Biochemist: The target is a DUF1007 family protein from Rhodospirillales: MIRRFAAITLALSCLVAAQPAAAHPHVFIDNRVTFVFDGGKVTALRLHWVFDEIFSDSLLGQFDADGDGTFDKLESGAVGEGVLPNLQMFNYFTYIWIDGKQLDPIKPTDFIASADDARMVTFQMKVPLPQPVDPRTAAVAAEIYDREYYVQVDLAQQDPVLLENADGVPCSTMVRDDTESAYFGGVIIPQEISLQCRQ

The starting antibody Fv is: VH: EVKLEESGGGLVQPGGSMKLSCAASGFTFSRYTMNWVRQSPEKGLEWVAEIGSKAQGYAIYYAESVKERFTILRDDSKSSVYLQMNSLRAEDTGIYYCSRLVGRLIFLNDPKGAVWGAGTTVTVSS VL: DIQMTQSPTSLSASVGETVTITCRTSENVILLLTWYQQKQGKSPQVLVYNAQNLKDGVPSRFSGSGSGTQYSLKINSLQPEDFGTYYCQHNLDVPVTFGGGTKLEIK

Predicted structure:
């Protein structure tokens, strides 16, 4: 009888401990990453970001000039011009390592903004590597997250990491929790994506 | 040119009422959160109230010092924001600015930054 | 409420000097910090937004920096037209708050 009350009290204590630092995100991103191959080597990453409904509505309100709930090519270009300089301040939330050495700077290309029938806005962009990388001989890893926690970036539930133009490449994708880079008192743990290849 | 013009200030007795108006031009008014900010020698710059954009559902917030006495309103068809001030106190004396502040959505903040009107003076005195 | 503490409260400097004004915040404002210049009898004018981005038309001798709870405005090679009062402001959450100001006098 008495031990059951103690267990309930302990559970309530755990709920109090789930309220860490006051910082909370203002923007949510559902993230999908593609490793882009050419001739058996990785040449770029492609990022696919779906924004939450509130931020999507703000983007449409600001950049959808004709109010049709989508972006044409000119409007997509205007979105890129408006947001990419600000994203640069956060390193585009993108951290890439080749053999444990971080690429810095990175320079995204081929920016496209679009919206679906549910008015959810998507950004697509490509992050070229400086040189093609053979993932069988060099480790390739990336994390997509905001170190300031203004934005919460989650890997997509379905097909979070993809391969493009990788026919016959003996590689698969891996996702792990990067506990060494945990922040906000260990509450936020970035997810590392990487390639595992047969020699 | 982006422009904000306040009007409606003047002398009022304690306990009185006054309505400030702000007319906006040069931008798509309905896309922006609008603010009233006041300035006095004693308190400096003090945010008074905001009313959200159409995308923000026209959400309204007040400084604690003016809550339940002041009402912010907007009319997007007239590109205008208003401040109805009731039960005025001497401490409400100051210059009242209409402002489009730099927003909370950091990726959407643009190089034109915030826009302020020239202000309208409110004096609450016997 | 997020408290904004500017220092110094007043500053006297000569033309051609470099000065730094600081703004401490009681909470992380996540780069949502704006610097203003106010000339006597005028409304505040934006110099820097998002902590480090210069407003179009502001001279490049102005720069903003910082993160977390500590932010700075730096003015290189002071000019006579730079005297006035400088304010920091956050817009992370309501209530929006301003620093107490820094009066810059040129000597």
């Amino acid at each position: 009888m008495i031990r059951r009350f103690a267990a309930i009290t302990l559970a309530l204590s755990c709920l109090v401990a789930a309220q860490p630092a006051a910082a909370h995100p203002h923007v949510f991103i559902d993230n999908r990453v593609t490793f882009v191959f050419d001739g058996g080597k990785v040449t770029a990453l492609r990022l696919h970001w779906v924004f939450d409904e509130i931020f999507s509505d703000s983007l449409l309100g600001q950049f959808d000039a004709d109010g049709d709930g989508t972006f044409d090519k000119l409007e997509s270009g205007a979105v890129g011009e408006g947001v990419l300089p600000n994203l640069q301040m956060f390193n585009y939330f993108t951290y890439i390592w080749i053999d444990g050495k971080q690429l810095d700077p990175i320079k995204p290309t081929d920016f496209i903004a679009s919206a679906d029938d549910a008015r959810m806005v998507t950004f697509q962009m490509k992050v070229p590597l400086p040189q093609p990388v053979d993932p069988r001989t060099a480790a390739v890893a990336a994390e997509i997250y905001d170190r300031e926690y203004y934005v919460q970036v989650d890997l997509a539930q379905q097909d979070p990491v993809l391969l493009e133009n990788a026919d016959g490449v003996p590689c698969s994708t891996m996702v792990r929790d990067d506990t060494e880079s945990a922040y906000f008192g260990g509450v936020i743990i970035p997810q590392e994506i990487s390639l595992q290849c047969r020699q | 040119e982006v422009k904000l013009e306040e009007s409606g200030g003047g002398l009022v007795q304690p306990g009185g009422s006054m309505k400030l108006s702000c007319a906006a031009s040069g931008f798509t008014f309905s896309r922006y959160t609008m603010n009233w900010v006041r300035q006095s020698p004693e308190k400096g710059l003090e945010w008074v109230a905001e009313i959200g954009s159409k995308a923000q559902g026209y959400a309204i917030y007040y400084a604690e010092s003016v809550k339940e006495r002041f009402t912010i309103l907007r009319d997007d068809s007239k590109s205008s924001v208003y401040l109805q001030m009731n039960s005025l106190r001497a401490e409400d004396t100051g210059i009242y600015y209409c402002s489009r502040l730099v927003g909370r959505l950091i990726f959407l903040n643009d190089p034109k930054g915030a826009v302020w009107g020239a202000g309208t003076t409110v004096t609450v005195s016997s | 409420d997020i408290q904004m503490t500017q220092s110094p409260t007043s500053l006297s400097a000569s033309v051609g000097e470099t000065v730094t004004i600081t703004c401490r915040t009681s909470e992380n404002v996540i780069l949502l910090l704006t610097w203003y210049q106010q000339k006597q009898g005028k409304s505040p004018q934006v110099l820097v937004y998002n902590a480090q981005n210069l407003k179009d038309g502001v001279p490049s001798r102005f720069s903003g920096s910082g993160s977390g709870t500590q932010y700075s405005l730096k003015i290189n090679s002071l000019q006579p037209e730079d005297f006035g009062t400088y304010y920091c402001q956050h817009n992370l959450d309501v209530p929006v708050t301003f620093g107490g100001g820094t009066k810059l006098e040129i000597k």

Where do they meet?

Structural biologist: Mainly where heavy-chain CDR-H3 lies against target helices bearing F55, L59, N86 and F90, beside the loop carrying Y150. Every structure and outcome here is computed, not measured. H: and L: mark the antibody's heavy and light chains, each numbered sequentially; unprefixed residues are the target's.

Biochemist: H:L108 touches F55, S58, L59 and Q62. How would you characterise predicted binding after H:L108→R?

Structural biologist: Impaired, with no reliable pose. Arginine probably brings an uncompensated charge into a largely greasy patch.

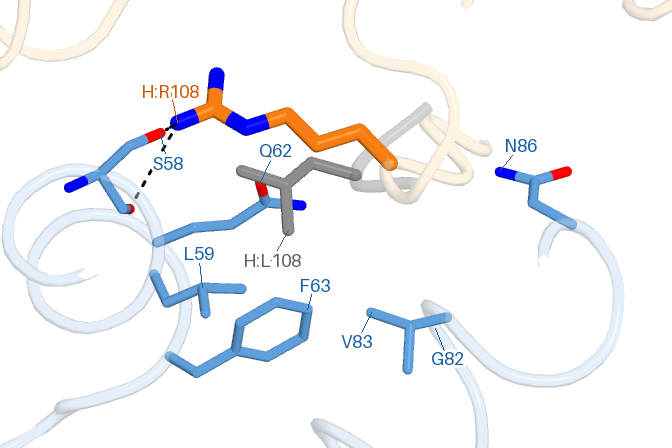
H:L108→R near L59 and Q62, with the old side chain gray, the new one orange and target residues blue. Throughout, dashed lines are the polar contacts of just the one model drawn; some don't hold up in repeat predictions, and the text doesn't count them.

Biochemist: H:R31 lies against G61 and Q62, hydrogen-bonding to their backbone. Is H:R31→H predicted to bind less or more avidly than the parent, our best design so far?

Structural biologist: About equally, so arginine stays. Histidine keeps only the G61 contact, but new backbone hydrogen bonds from H:L105 to Y150 and H:L108 to Q62 may compensate.

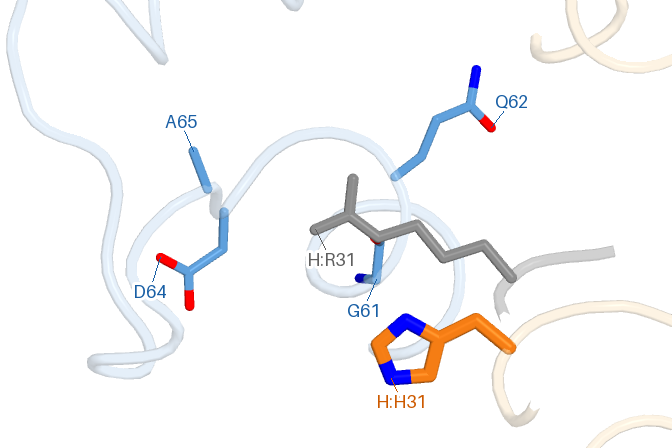
H:R31→H beside G61 and Q62.

Biochemist: H:R104 hydrogen-bonds to Y150 through its backbone. Is H:R104→W a predicted downgrade?

Structural biologist: Yes, and the pose becomes uncertain. A backbone bond doesn't explain that; perhaps the bulky indole disturbs the loop.

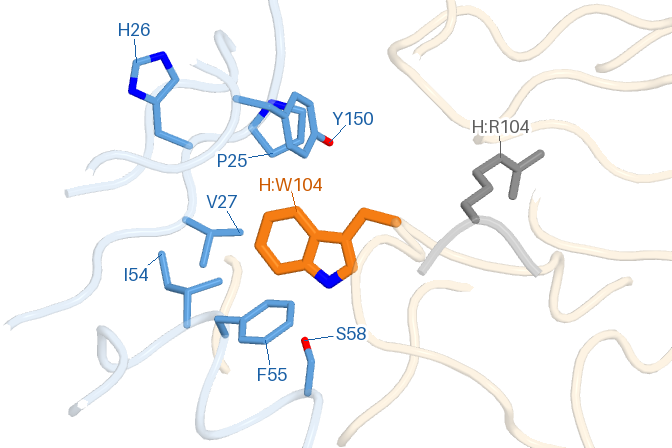
H:R104→W near H26 and Y150.

Biochemist: H:L105 touches F55. How does H:L105→Y fare in the predictions?

Structural biologist: Better, making it the parent. Tyrosine keeps F55 and reaches H26, V27 and S58, while the H:L108 backbone bonds to Q62. The ring seems to fill space that leucine leaves empty.

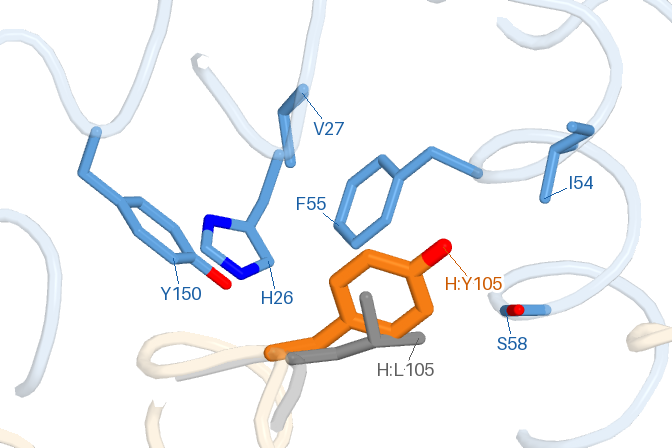
H:L105→Y among H26, V27, F55 and S58.

Biochemist: H:I106 touches F90 and Y150, with backbone hydrogen bonds to N86 and Y150; L:V94 has no persistent contact. Characterise predicted binding with H:I106→P plus L:V94→P.

Structural biologist: Improved, and both carry forward. H:P106 keeps the aromatic contacts without those hydrogen bonds, and L:P94 stays clear of the target. The pose shifts, giving H:R31 a salt bridge with D57, though near the like-charged R119. Prolines may stiffen the loops, but neither replacement can be credited alone.

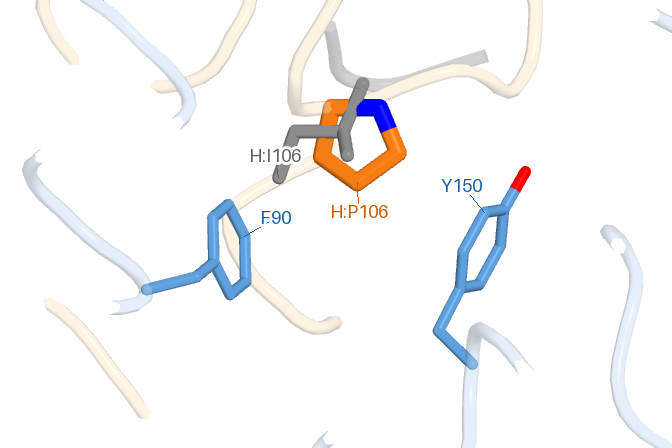
H:I106→P against F90 and Y150.

Biochemist: L:L92 now rests against Y150. Should L:L92→F bind less or more avidly?

Structural biologist: About equally, by prediction, so leucine stays. Phenylalanine also meets Y150, and its ring apparently adds little.

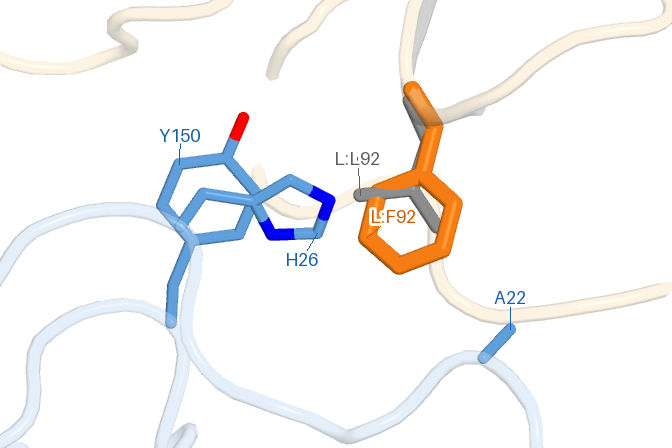
L:L92→F near H26 and Y150.

Biochemist: H:N109 nestles against G82 and bonds through its backbone to G82 and Q62; L:L32 touches Y150. Is H:N109→D with L:L32→I a computed downgrade?

Structural biologist: Yes. Both new residues keep those contacts, so the contacts don't explain it, and either replacement could be responsible.

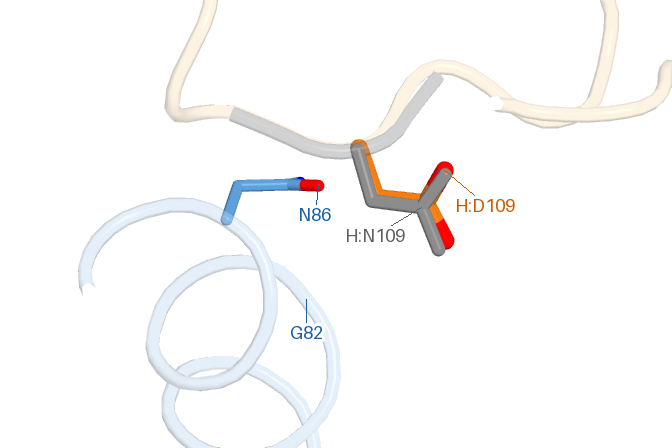
H:N109→D beside G82 and N86.

Biochemist: How does H:N109→D alone, at that same contact with G82 and Q62, fare against the parent?

Structural biologist: Far worse in the prediction, with no dependable pose. A negative charge may be unwelcome near the G82 backbone and acidic E81. Why the double replacement suffers less is unclear.

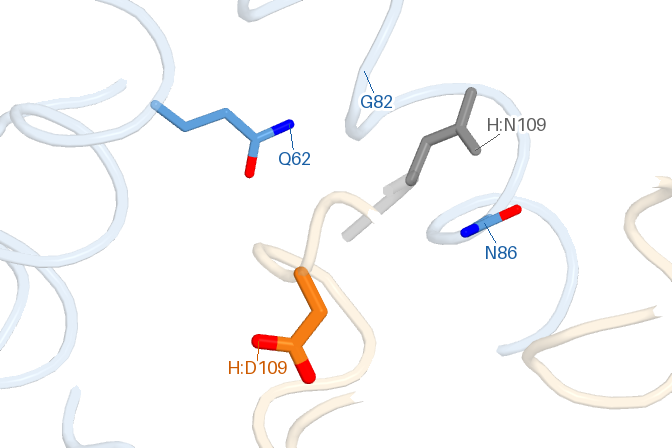
H:N109→D laid onto the earlier design's pose, near Q62, G82 and N86.

Biochemist: L:L32 leans on Y150. What is the expected binding outcome of L:L32→K?

Structural biologist: Impaired. Lysine makes no lasting contact, and gains in CDR-H3 don't make up for it. The Y150 ring probably prefers a nonpolar neighbour.

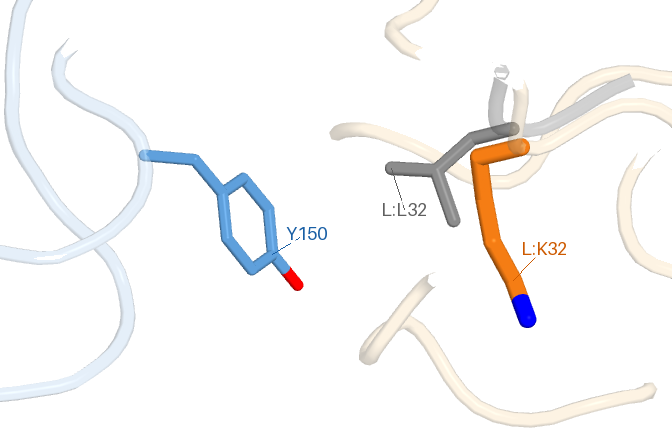
L:L32→K near Y150.

Biochemist: H:Y105 currently touches V27 and F55. Is H:Y105→N predicted to bind less or more avidly?

Structural biologist: Far less, and it cannot be placed reliably. A small polar amide presumably fails to cover the hydrophobic surface that leucine reaches and tyrosine covers better.

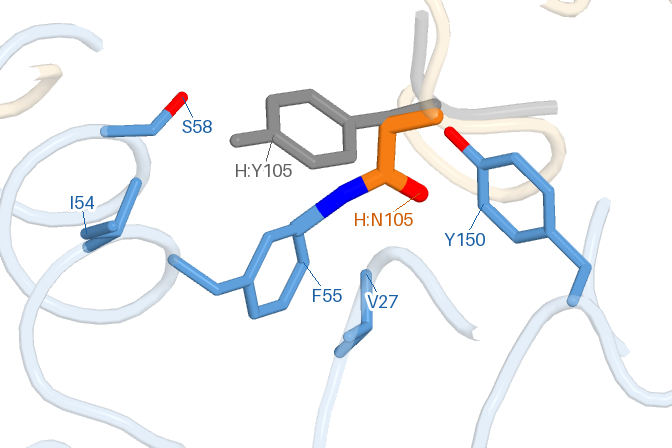
H:Y105→N near V27 and F55.

Biochemist: L:D93 hydrogen-bonds to H26. Should L:D93→N count as a downgrade?

Structural biologist: Yes, a predicted downgrade. Asparagine loses steady contact with the target despite its similar shape, suggesting that the carboxylate is the better partner for this histidine.

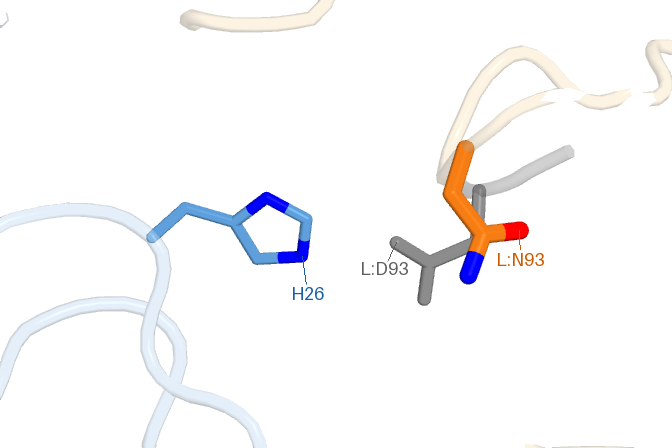
L:D93→N near H26.

Biochemist: H:A55 touches D57, while H:P111 has no regular contact. How do H:A55→L and H:P111→K fare together?

Structural biologist: Better, by prediction, and both join the parent. Leucine reaches E53 as well as D57, lysine grazes Q62, and H:Q56 now meets I54. Broader coverage at the edge may help, though the replacements' contributions can't be separated.

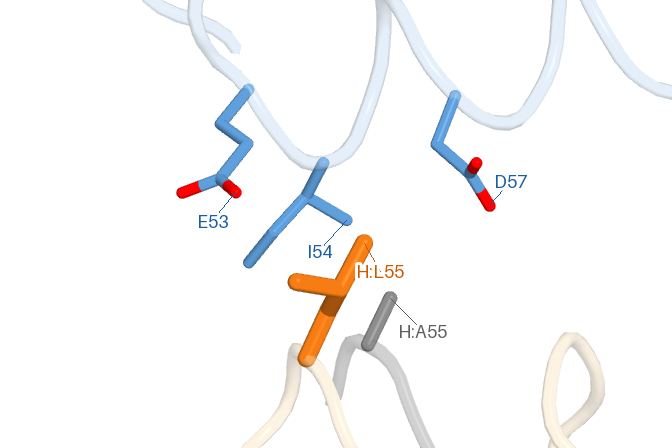
H:A55→L beside E53, I54 and D57.

Biochemist: H:N109 still has its backbone bonds to Q62 and G82. Characterise computed binding after H:N109→Q.

Structural biologist: Improved, so glutamine is kept. It preserves those bonds and adds a hydrogen bond to N86, while H:K111 settles against Q62. The extra methylene likely extends the amide's reach without introducing aspartate's charge.

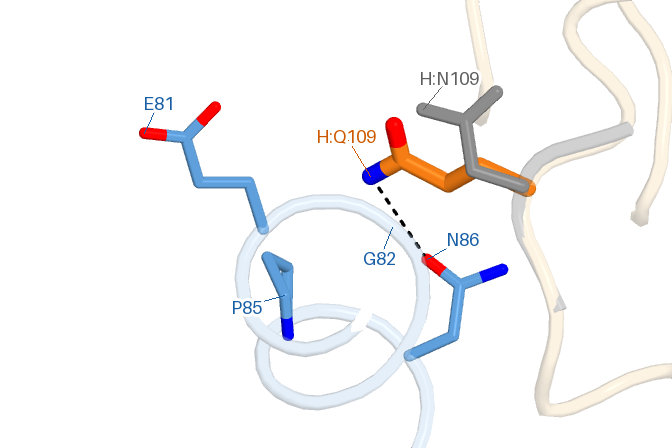
H:N109→Q near G82 and N86.

Biochemist: H:F107 sits among V27, F55, N86, L87, F90, F93 and V151. Is H:F107→V expected to bind less or more avidly?

Structural biologist: Far less, with no trustworthy pose. Valine is hydrophobic but probably too short to fill this aromatic-lined pocket.

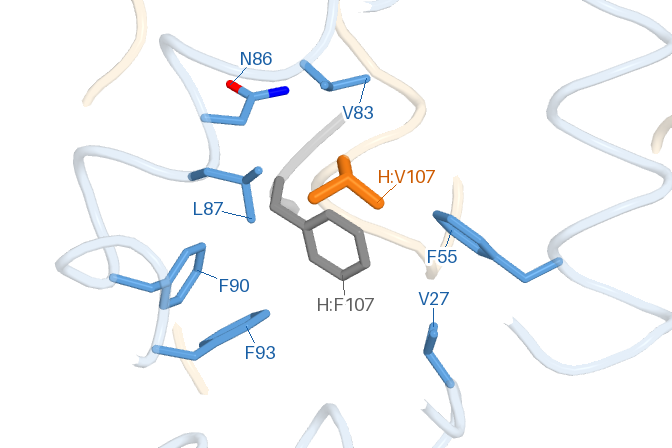
H:F107→V among F55, L87, F90 and F93.

Biochemist: Is H:F107→Y, in the same pocket, a predicted downgrade?

Structural biologist: Yes. Tyrosine hydrogen-bonds to D146 and touches Y150, but loses V27, F55 and N86, while H:Q109 loses its bonds to Q62 and N86. Accommodating the hydroxyl seems to displace the ring and the adjoining loop.

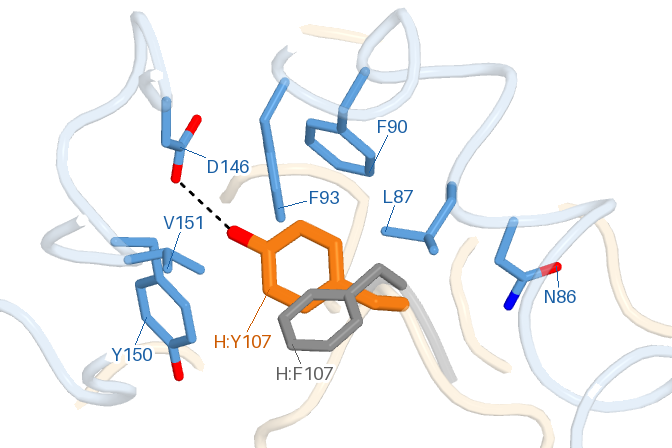
H:F107→Y near F90, F93, D146 and Y150.

Biochemist: H:Y105 and H:F107 both touch V27 and F55. How does H:Y105→W with H:F107→L fare?

Structural biologist: Far worse, as modelled. Tryptophan keeps both contacts, adds I54 and hydrogen-bonds to S58. Leucine loses V27, N86 and V151, and the H:Q109 bond to N86 disappears. An underfilled pocket would fit the valine result, but tryptophan may share the blame.

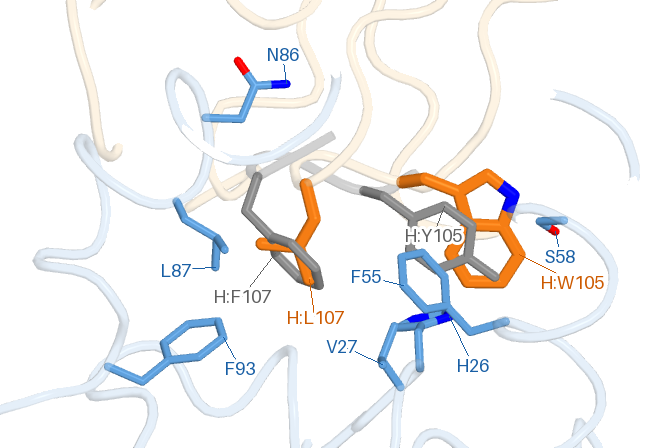
H:Y105→W and H:F107→L near V27, F55, S58 and F93.

Biochemist: H:L55 lies against E53 and D57. Characterise predicted binding after H:L55→Y.

Structural biologist: Impaired. Tyrosine keeps only D57, H:Q56 leaves I54, and H:Q109 loses its bond to N86. The rigid ring may fit this edge less well than leucine.

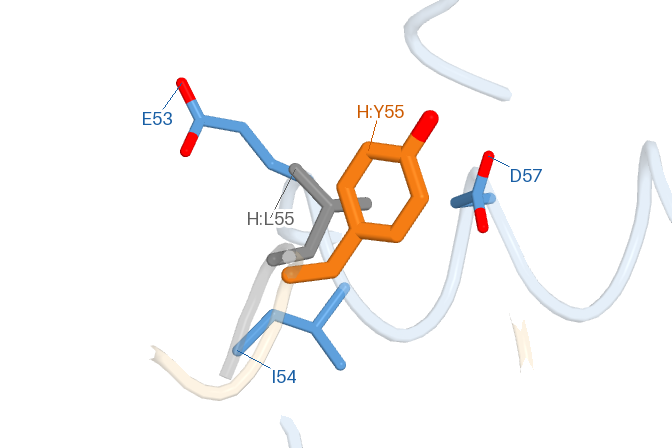
H:L55→Y near E53, I54 and D57.

Biochemist: Which design comes out best overall?

Structural biologist: The one carrying H:A55→L, H:L105→Y, H:I106→P, H:N109→Q, H:P111→K and L:V94→P. It is predicted to bind far better than the start, with a confidently modelled interface: VH: EVKLEESGGGLVQPGGSMKLSCAASGFTFSRYTMNWVRQSPEKGLEWVAEIGSKLQGYAIYYAESVKERFTILRDDSKSSVYLQMNSLRAEDTGIYYCSRLVGRYPFLQDKKGAVWGAGTTVTVSS VL: DIQMTQSPTSLSASVGETVTITCRTSENVILLLTWYQQKQGKSPQVLVYNAQNLKDGVPSRFSGSGSGTQYSLKINSLQPEDFGTYYCQHNLDPPVTFGGGTKLEIK

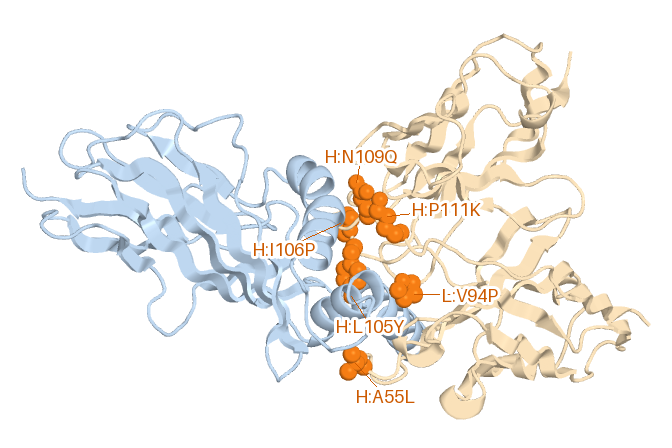
The final complex, with the target pale blue, the binder pale orange and side chains that differ from the start as orange spheres.

Biochemist: So what does this target want from a binder?

Structural biologist: The predictions favor a hydrophobic CDR-H3 core: phenylalanine at H:107 in the pocket lined by F55, L87, F90 and F93, tyrosine at H:105 over V27 and F55, and leucine at H:108 against F55, L59 and F63. Around it, they favor a neutral glutamine at H:109 reaching N86, aspartate at L:93 for H26, and leucine at L:32 against Y150. Proline at H:106 and leucine at H:55 fit well, though each arrives with a partner replacement.

They disfavor shrinking H:107 or adding a hydroxyl there, a small polar residue at H:105, positive charge at H:108 or L:32, negative charge at H:109, tryptophan at H:104 and tyrosine at H:55.